The target was ribosome maturation factor RimM from Eubacteriales.

Target sequence: MKATFNMGKIVNSHGIKGEVRIYPYTDDLNKFEEFDYLLIEGEGEKKFEVESSRVHKNMVLLKFKAFNDINEITRFKEKNIYIYREDAKDDGEGHYIVDLIGCAILDEQRTEVGILEDVLQNTAQDLYVIKQPNGNRFYLPVVDDFVKRVDLDKREIIVHIIEGLIE

Starting minibinder: DEEIRIMIEIIRSLAEIIRLYRQGRLEEASGSLEDLFVFLLRLSQDEDLDPPIRRFFRRLAIIVYRALRFVIEIIYDRSRRDRERRRRR

Co-folded model of the target and the binder:
Amino acid sequence: MKATFNMGKIVNSHGIKGEVRIYPYTDDLNKFEEFDYLLIEGEGEKKFEVESSRVHKNMVLLKFKAFNDINEITRFKEKNIYIYREDAKDDGEGHYIVDLIGCAILDEQRTEVGILEDVLQNTAQDLYVIKQPNGNRFYLPVVDDFVKRVDLDKREIIVHIIEGLIE
Amino acid sequence: DEEIRIMIEIIRSLAEIIRLYRQGRLEEASGSLEDLFVFLLRLSQDEDLDPPIRRFFRRLAIIVYRALRFVIEIIYDRSRRDRERRRRR
């Protein structure tokens, strides 16, 4: 039904008072503090309200309001967690990185450049990390001069590539 | 004149990038390289410039891109390995 983002996986309990340990599928671990609820795999469309969350050793420790005991959350081990896209906040790019990864990168003549492997957000502009068919990486600043079209239905991104840039 | 000012700005940017790189400030160096690459690439496609001048800036953009790629690969491989270690925990 509604589109969701997979935000991570519950890998274990933490303590005995109902906290879960989440392996995040995002590099922005503080993003979890913004969520009022999460969906849990196998629980349908039920929204589980978040009481609190914190970063711990590159994982997220999260407490749901509904659960106060380890016995109540052990059944969630290895379950993915989601948020509806409508409730997720954009980073200002108009697309979530998780949706972009795996898209085919094509030039303006629709010749394959590669597959989007990652988006680096710790630079002056975001950079697309493109895995070429030969295994080498190509890096492209995410600006309108270079990124011309994003088509998530076809899973394609059209980019402008100058002559000589790709080896 | 405007072309001389552009060249002075490019030279100053390269000097700062080299300084940042030698100091181990890789994220700052990569950001400055990215800005310079985008700037040069835009010049290489500026129809107000004569074709030989555009081709010169395109060649510079490719050189700067290779430097950017080198620095980014150091940062990205380090960051990617850290994320993979977190995923296994």

Every structure and outcome here came from computational prediction, not from measurement.

## Mutant 1: E34N+I75V+Y76L

Binder Glu34 hydrogen-bonded to target Thr123 and the Gln125 backbone, and Ile75 had no persistent contact. Binder Tyr76 hydrogen-bonded to target Glu117 and lay against Asp118, Leu120, Val129 and Arg137. The mutant was predicted to bind more tightly and became the incumbent.

In a shifted pose, Asn34 kept the bond to target Gln125, Val75 stayed free, and Leu76 met target Leu120, Val129 and Tyr139. Leucine may have suited this largely nonpolar patch, though its contribution was not isolated.

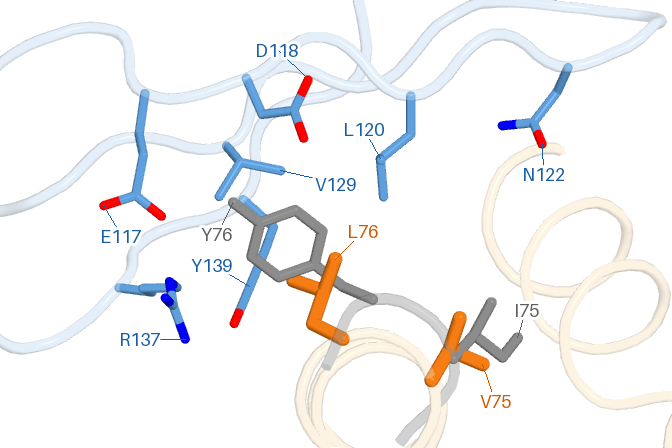
Y76L and I75V near target Glu117, Leu120, Val129 and Tyr139, with old side chains gray, new ones orange and target residues blue. The close-ups each come from a single predicted structure, whose polar contacts are dashed; a bond that most other predictions lack is treated as absent in the text.

## Mutant 2: Y65H+L68I

Binder Tyr65 hydrogen-bonded to the target's Tyr139 backbone and packed against Tyr139 and Ile166, while Leu68 grazed target Leu127. The modelled interface deteriorated sharply.

The pose shifted, with His65 keeping the backbone bond and contacting target Phe138, Tyr139 and Leu165, and Ile68 reaching Tyr139. That bond alone was apparently not enough to preserve the fit.

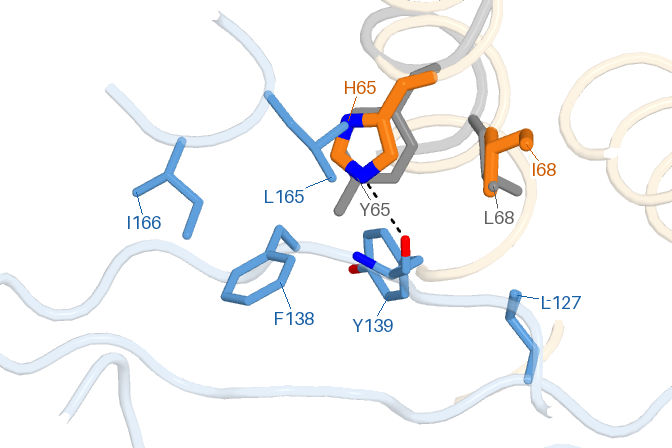
Y65H and L68I beside target Leu127, Phe138, Tyr139 and Leu165.

## Mutant 3: Y65Q+R69K

Binder Tyr65 and Arg69 both rested on target Tyr139, and Arg69 also hydrogen-bonded to the target's Glu167 backbone. The substitutions were predicted to destabilize the complex severely. No reliable pose emerged, so blaming the lost aromatic and guanidinium groups remained a guess.

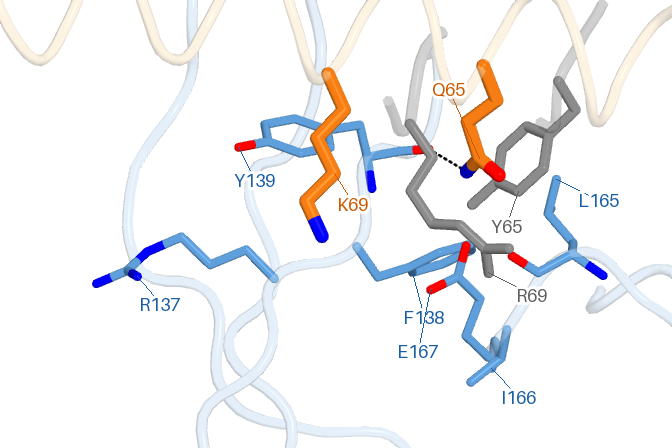
Y65Q and R69K with target Tyr139, Ile166 and Glu167.

## Mutant 4: R58P+L68F

Binder Arg58 hydrogen-bonded to the target's Glu163 backbone, and Leu68 sat at the edge of target Leu127. This pair was expected to reduce affinity.

Phe68 packed against target Leu127 and Tyr139, but Pro58 made no lasting contact, the pose moved, and binder Asn34 lost its bond to target Gln125. Proline, which lacks a backbone hydrogen-bond donor, may also have disturbed helix 3.

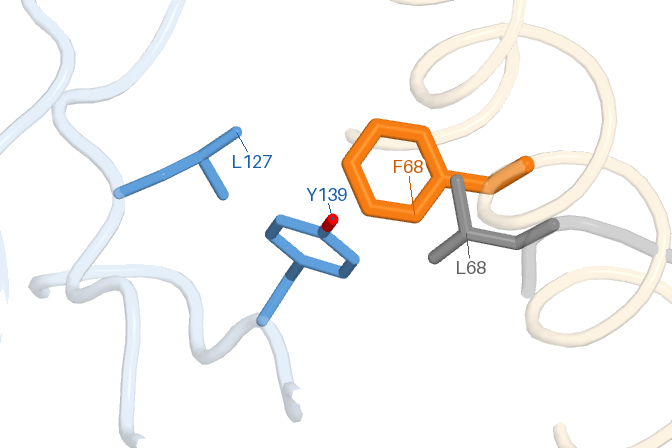
L68F next to target Leu127 and Tyr139.

## Mutant 5: I72A+R83A

Binder Ile72 touched target Leu120, Leu127 and Tyr139, whereas Arg83 had no consistent partner. The two alanines were predicted to stabilize the complex and were carried forward.

Ala72 retained only target Tyr139, and Ala83 met target Tyr23. Nearby, binder Leu68 settled onto target Leu127, and binder Glu73 formed a salt bridge with target Arg137. A smaller residue at 72 may have let its neighbors sit closer, although R83A could have contributed too.

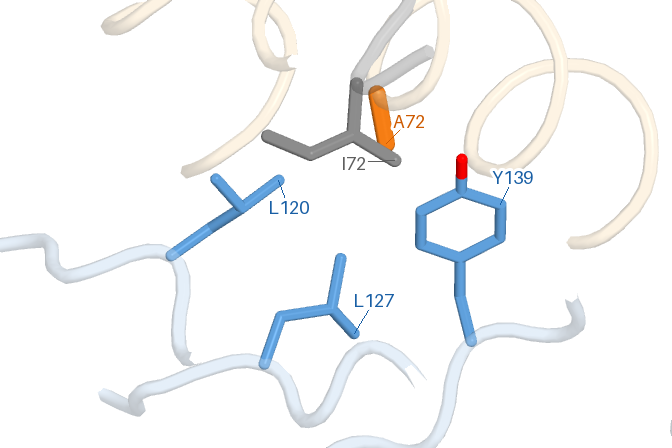
I72A with target Leu120, Leu127 and Tyr139, the old binder laid onto the new pose.

## Mutant 6: R80A+R87P

Binder Arg80 formed salt bridges with target Glu117 and Asp118 but lay near the like-charged Arg137. Binder Arg87 contacted target Val11, Asn12 and Glu78. Predicted binding was essentially unchanged, and the incumbent stayed.

Neither new residue held on to the target. These arginines probably added little overall, as is common for exposed charges competing with water.

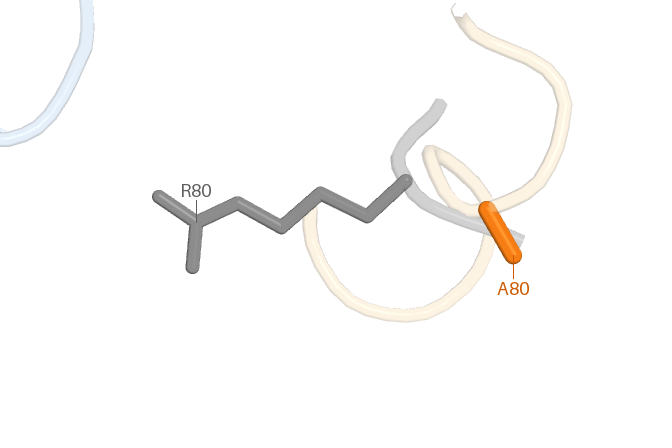
R80A, with the old binder laid onto the new pose and no target residue near enough to draw.

## Mutant 7: A83I+R89Q

Binder Ala83 touched target Tyr23, and the terminal Arg89 made a backbone hydrogen bond with target Asn12. The modelled interface neither improved nor deteriorated appreciably, so neither substitution was kept.

Ile83 added target Met59, while Gln89 only brushed target Asn12 and Arg21. Either the changes cancelled or this end of the binder mattered little.

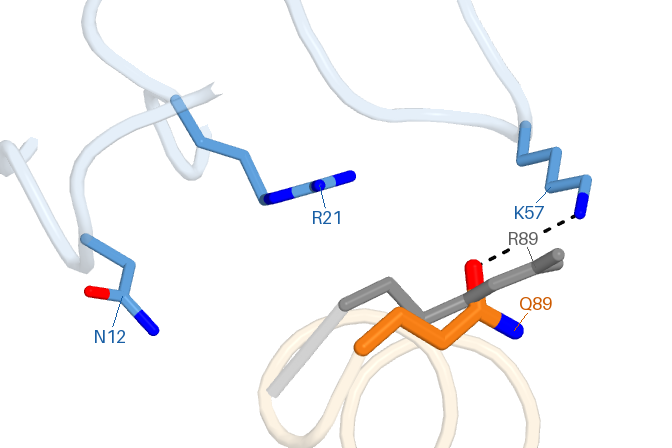
R89Q near target Asn12, Arg21 and Lys57.

## Mutant 8: V38M+A72H+R87Y

Binder Val38 sat against target Pro141 and Val143, Ala72 against target Tyr139, and Arg87 against target Val11, Asn12 and Glu78. The mutant was predicted to bind far more weakly.

Its placement was too uncertain to assign contacts. Since mutant 6 had tolerated losing Arg87, crowding at 38 or 72 seemed the likelier cause.

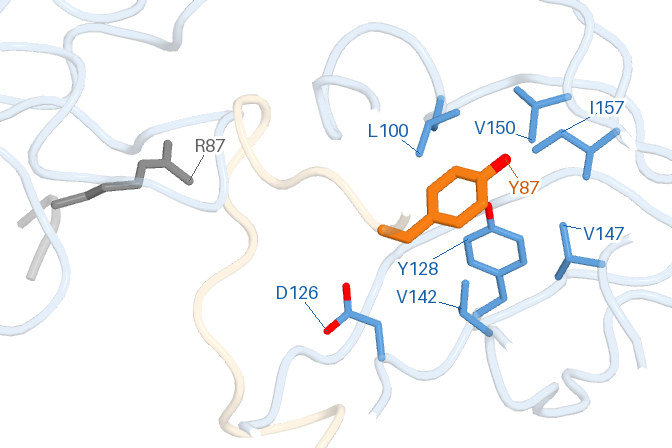
R87Y, laid onto the earlier design's pose, with target Leu100, Asp126, Tyr128 and Val142.

## Mutant 9: I62M+Y65W

Binder Ile62 leaned on target Leu165, one helical turn from Tyr65 and its bond to the target's Tyr139 backbone. The substitutions were predicted to diminish binding.

Met62 contacted target Gly164 and Leu165, and Trp65 contacted target Phe138 and Leu165. The backbone bonds to target Tyr139 and Glu167 disappeared, suggesting that extra nonpolar bulk could not replace tyrosine's particular fit.

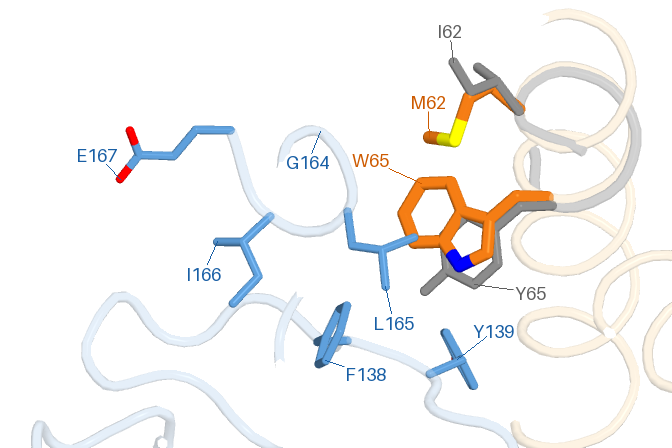
Y65W and I62M among target Phe138, Tyr139, Gly164 and Leu165.

## Mutant 10: Y65S+A72V

Binder Tyr65 and Ala72 both lay against target Tyr139. Replacing them was expected to reduce affinity greatly.

Val72 kept that contact, but Ser65 scarcely reached target Leu165, and binder Glu73 lost its salt bridge to target Arg137. Serine was probably too short to stand in for tyrosine, and valine may have taken back some room that alanine had freed.

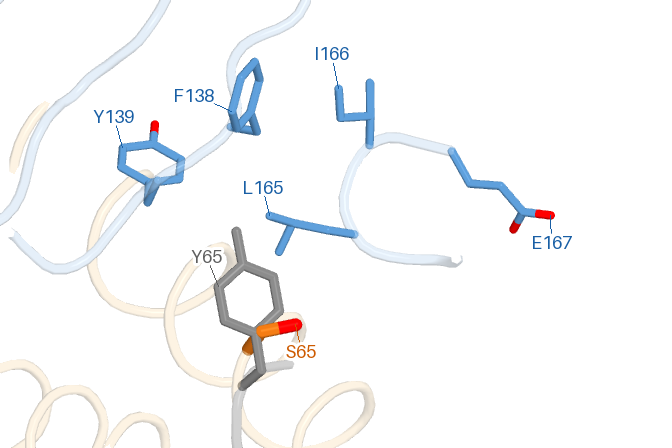
Y65S with target Phe138, Tyr139, Leu165 and Ile166.

## Mutant 11: L41E+R86K+R87F

Binder Leu41 packed against target Phe146 and Ile162. Binder Arg86 engaged target Lys57 and Met59, and Arg87 engaged target Val11, Asn12 and Glu78. The modelled interface deteriorated.

In a shifted pose, Glu41 still faced the same hydrophobic pair, Lys86 skimmed target Tyr23, and Phe87 found no stable partner. Placing a carboxylate against nonpolar residues was a plausible cost, inseparable here from the other changes.

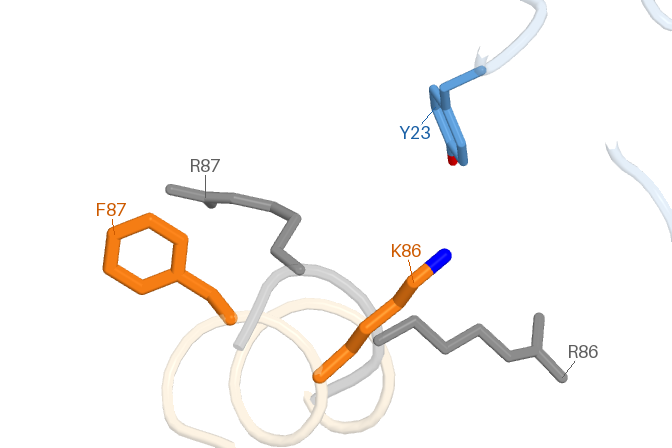
R87F and R86K with target Tyr23, the old binder laid onto the new pose.

## Mutant 12: A61R+Y65P+R88Y

Binder Ala61 and Arg88 made only glancing contact with target Leu165 and Asn12, respectively, while Tyr65 held target Tyr139 and Ile166. Together the substitutions were predicted to destabilize the complex.

Arg61 reached target Ile162, Pro65 hardly touched target Gly164, and Tyr88 stayed unengaged. Losing the ring and hydrogen bond at 65, with a proline now inside helix 3, probably outweighed the new packing.

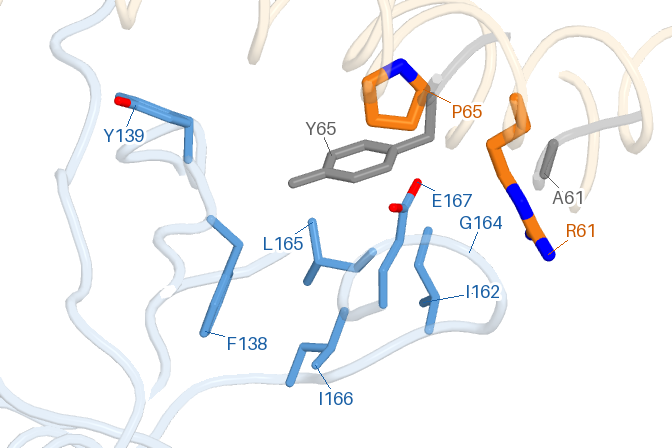
Y65P and A61R near target Tyr139, Ile162, Gly164 and Leu165.

## Mutant 13: L41I+R58E+L68I

Binder Leu41 contacted target Phe146 and Ile162, Arg58 bonded to the target's Glu163 backbone, and Leu68 rested on target Leu127. Weaker binding was predicted.

Both isoleucines kept their partners, but Glu58 disengaged, and binder Asn34 lost its bonds to the target's Gln125 and Asp126 backbone. Repulsion between Glu58 and target Glu163 was one possible cause, and altered packing at 68 another.

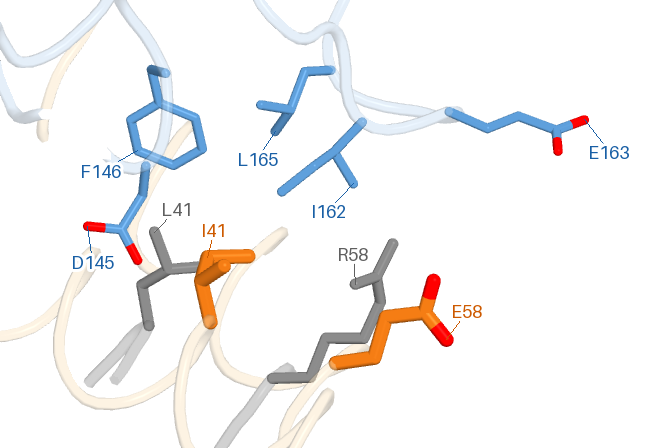
L41I and R58E with target Phe146, Ile162 and Glu163.

## Mutant 14: F37I+D77T

Binder Phe37 nestled among target Pro141, Phe146, Leu165 and Ile166, and Asp77 formed a salt bridge with target Arg137. These changes were predicted to diminish binding.

Neither replacement maintained a target contact. Isoleucine likely lacked the reach to fill the hydrophobic site that the phenyl ring had occupied.

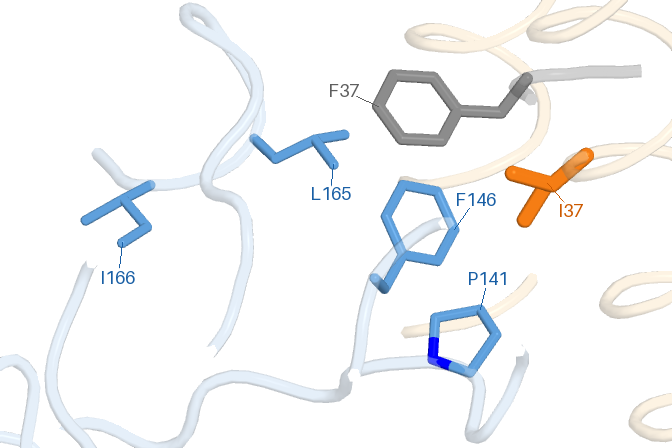
F37I among target Pro141, Phe146, Leu165 and Ile166.

## Mutant 15: D35E+L41I

Binder Asp35 lightly touched target Asn122, Ala124 and Gln125, and Leu41 lay on target Phe146 and Ile162. The pair was expected to enhance affinity and was adopted.

Glu35 packed against target Ala124 and Gln125, binder Asn34 gained hydrogen bonds to Gln125, and Ile41 kept leucine's partners. The longer glutamate may have helped seat this target loop. L41I had also appeared in mutant 13, and its own effect remained unresolved.

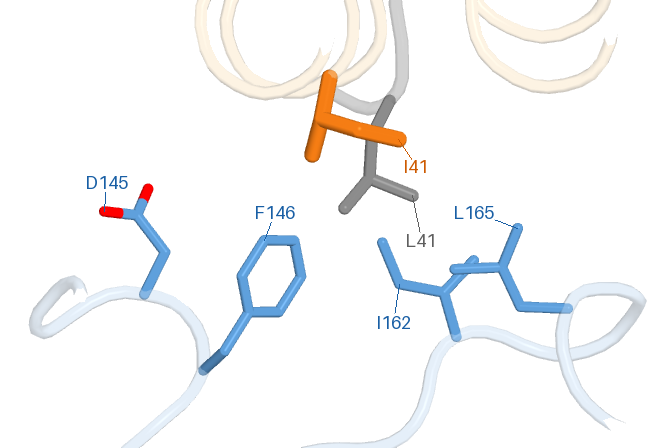
L41I beside target Asp145, Phe146, Ile162 and Leu165.

## Overall design

The best design carried E34N+D35E+L41I+I72A+I75V+Y76L+R83A. It was predicted to bind much more tightly than the start, with a confidently modelled interface.

Final sequence: DEEIRIMIEIIRSLAEIIRLYRQGRLEEASGSLNELFVFLIRLSQDEDLDPPIRRFFRRLAIIVYRALRFVAEIVLDRSRRDAERRRRR

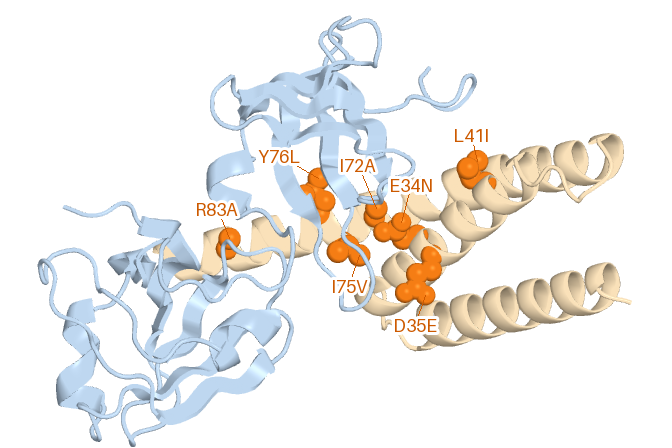
The final complex, with the target pale blue, the binder pale orange and side chains that differ from the start as orange spheres.

## What the predictions favored

Because substitutions always came in groups, these preferences were inferences. On binder helix 2, the predictions favored aromatic Phe37, compact Val38 and an aliphatic residue at 41 against target Pro141, Val143, Phe146, Ile162 and Leu165. Polar Asn34 and Glu35 suited the target loop around Gln125.

On helix 3, they favored Tyr65, which both packed against target Tyr139 and bonded to its backbone; every mutant replacing it fared worse. They also favored Arg58 by target Glu163, Leu68 on target Leu127, a small residue at 72, Glu73 opposite target Arg137, and Leu76 on target Leu120.

Changes to avoid were acidic residues at 41 or 58, proline at 58 or 65, added bulk at 38 or 72, and loss of the ring at 37. The binder's arginines at 80, 87 and 89 appeared dispensable.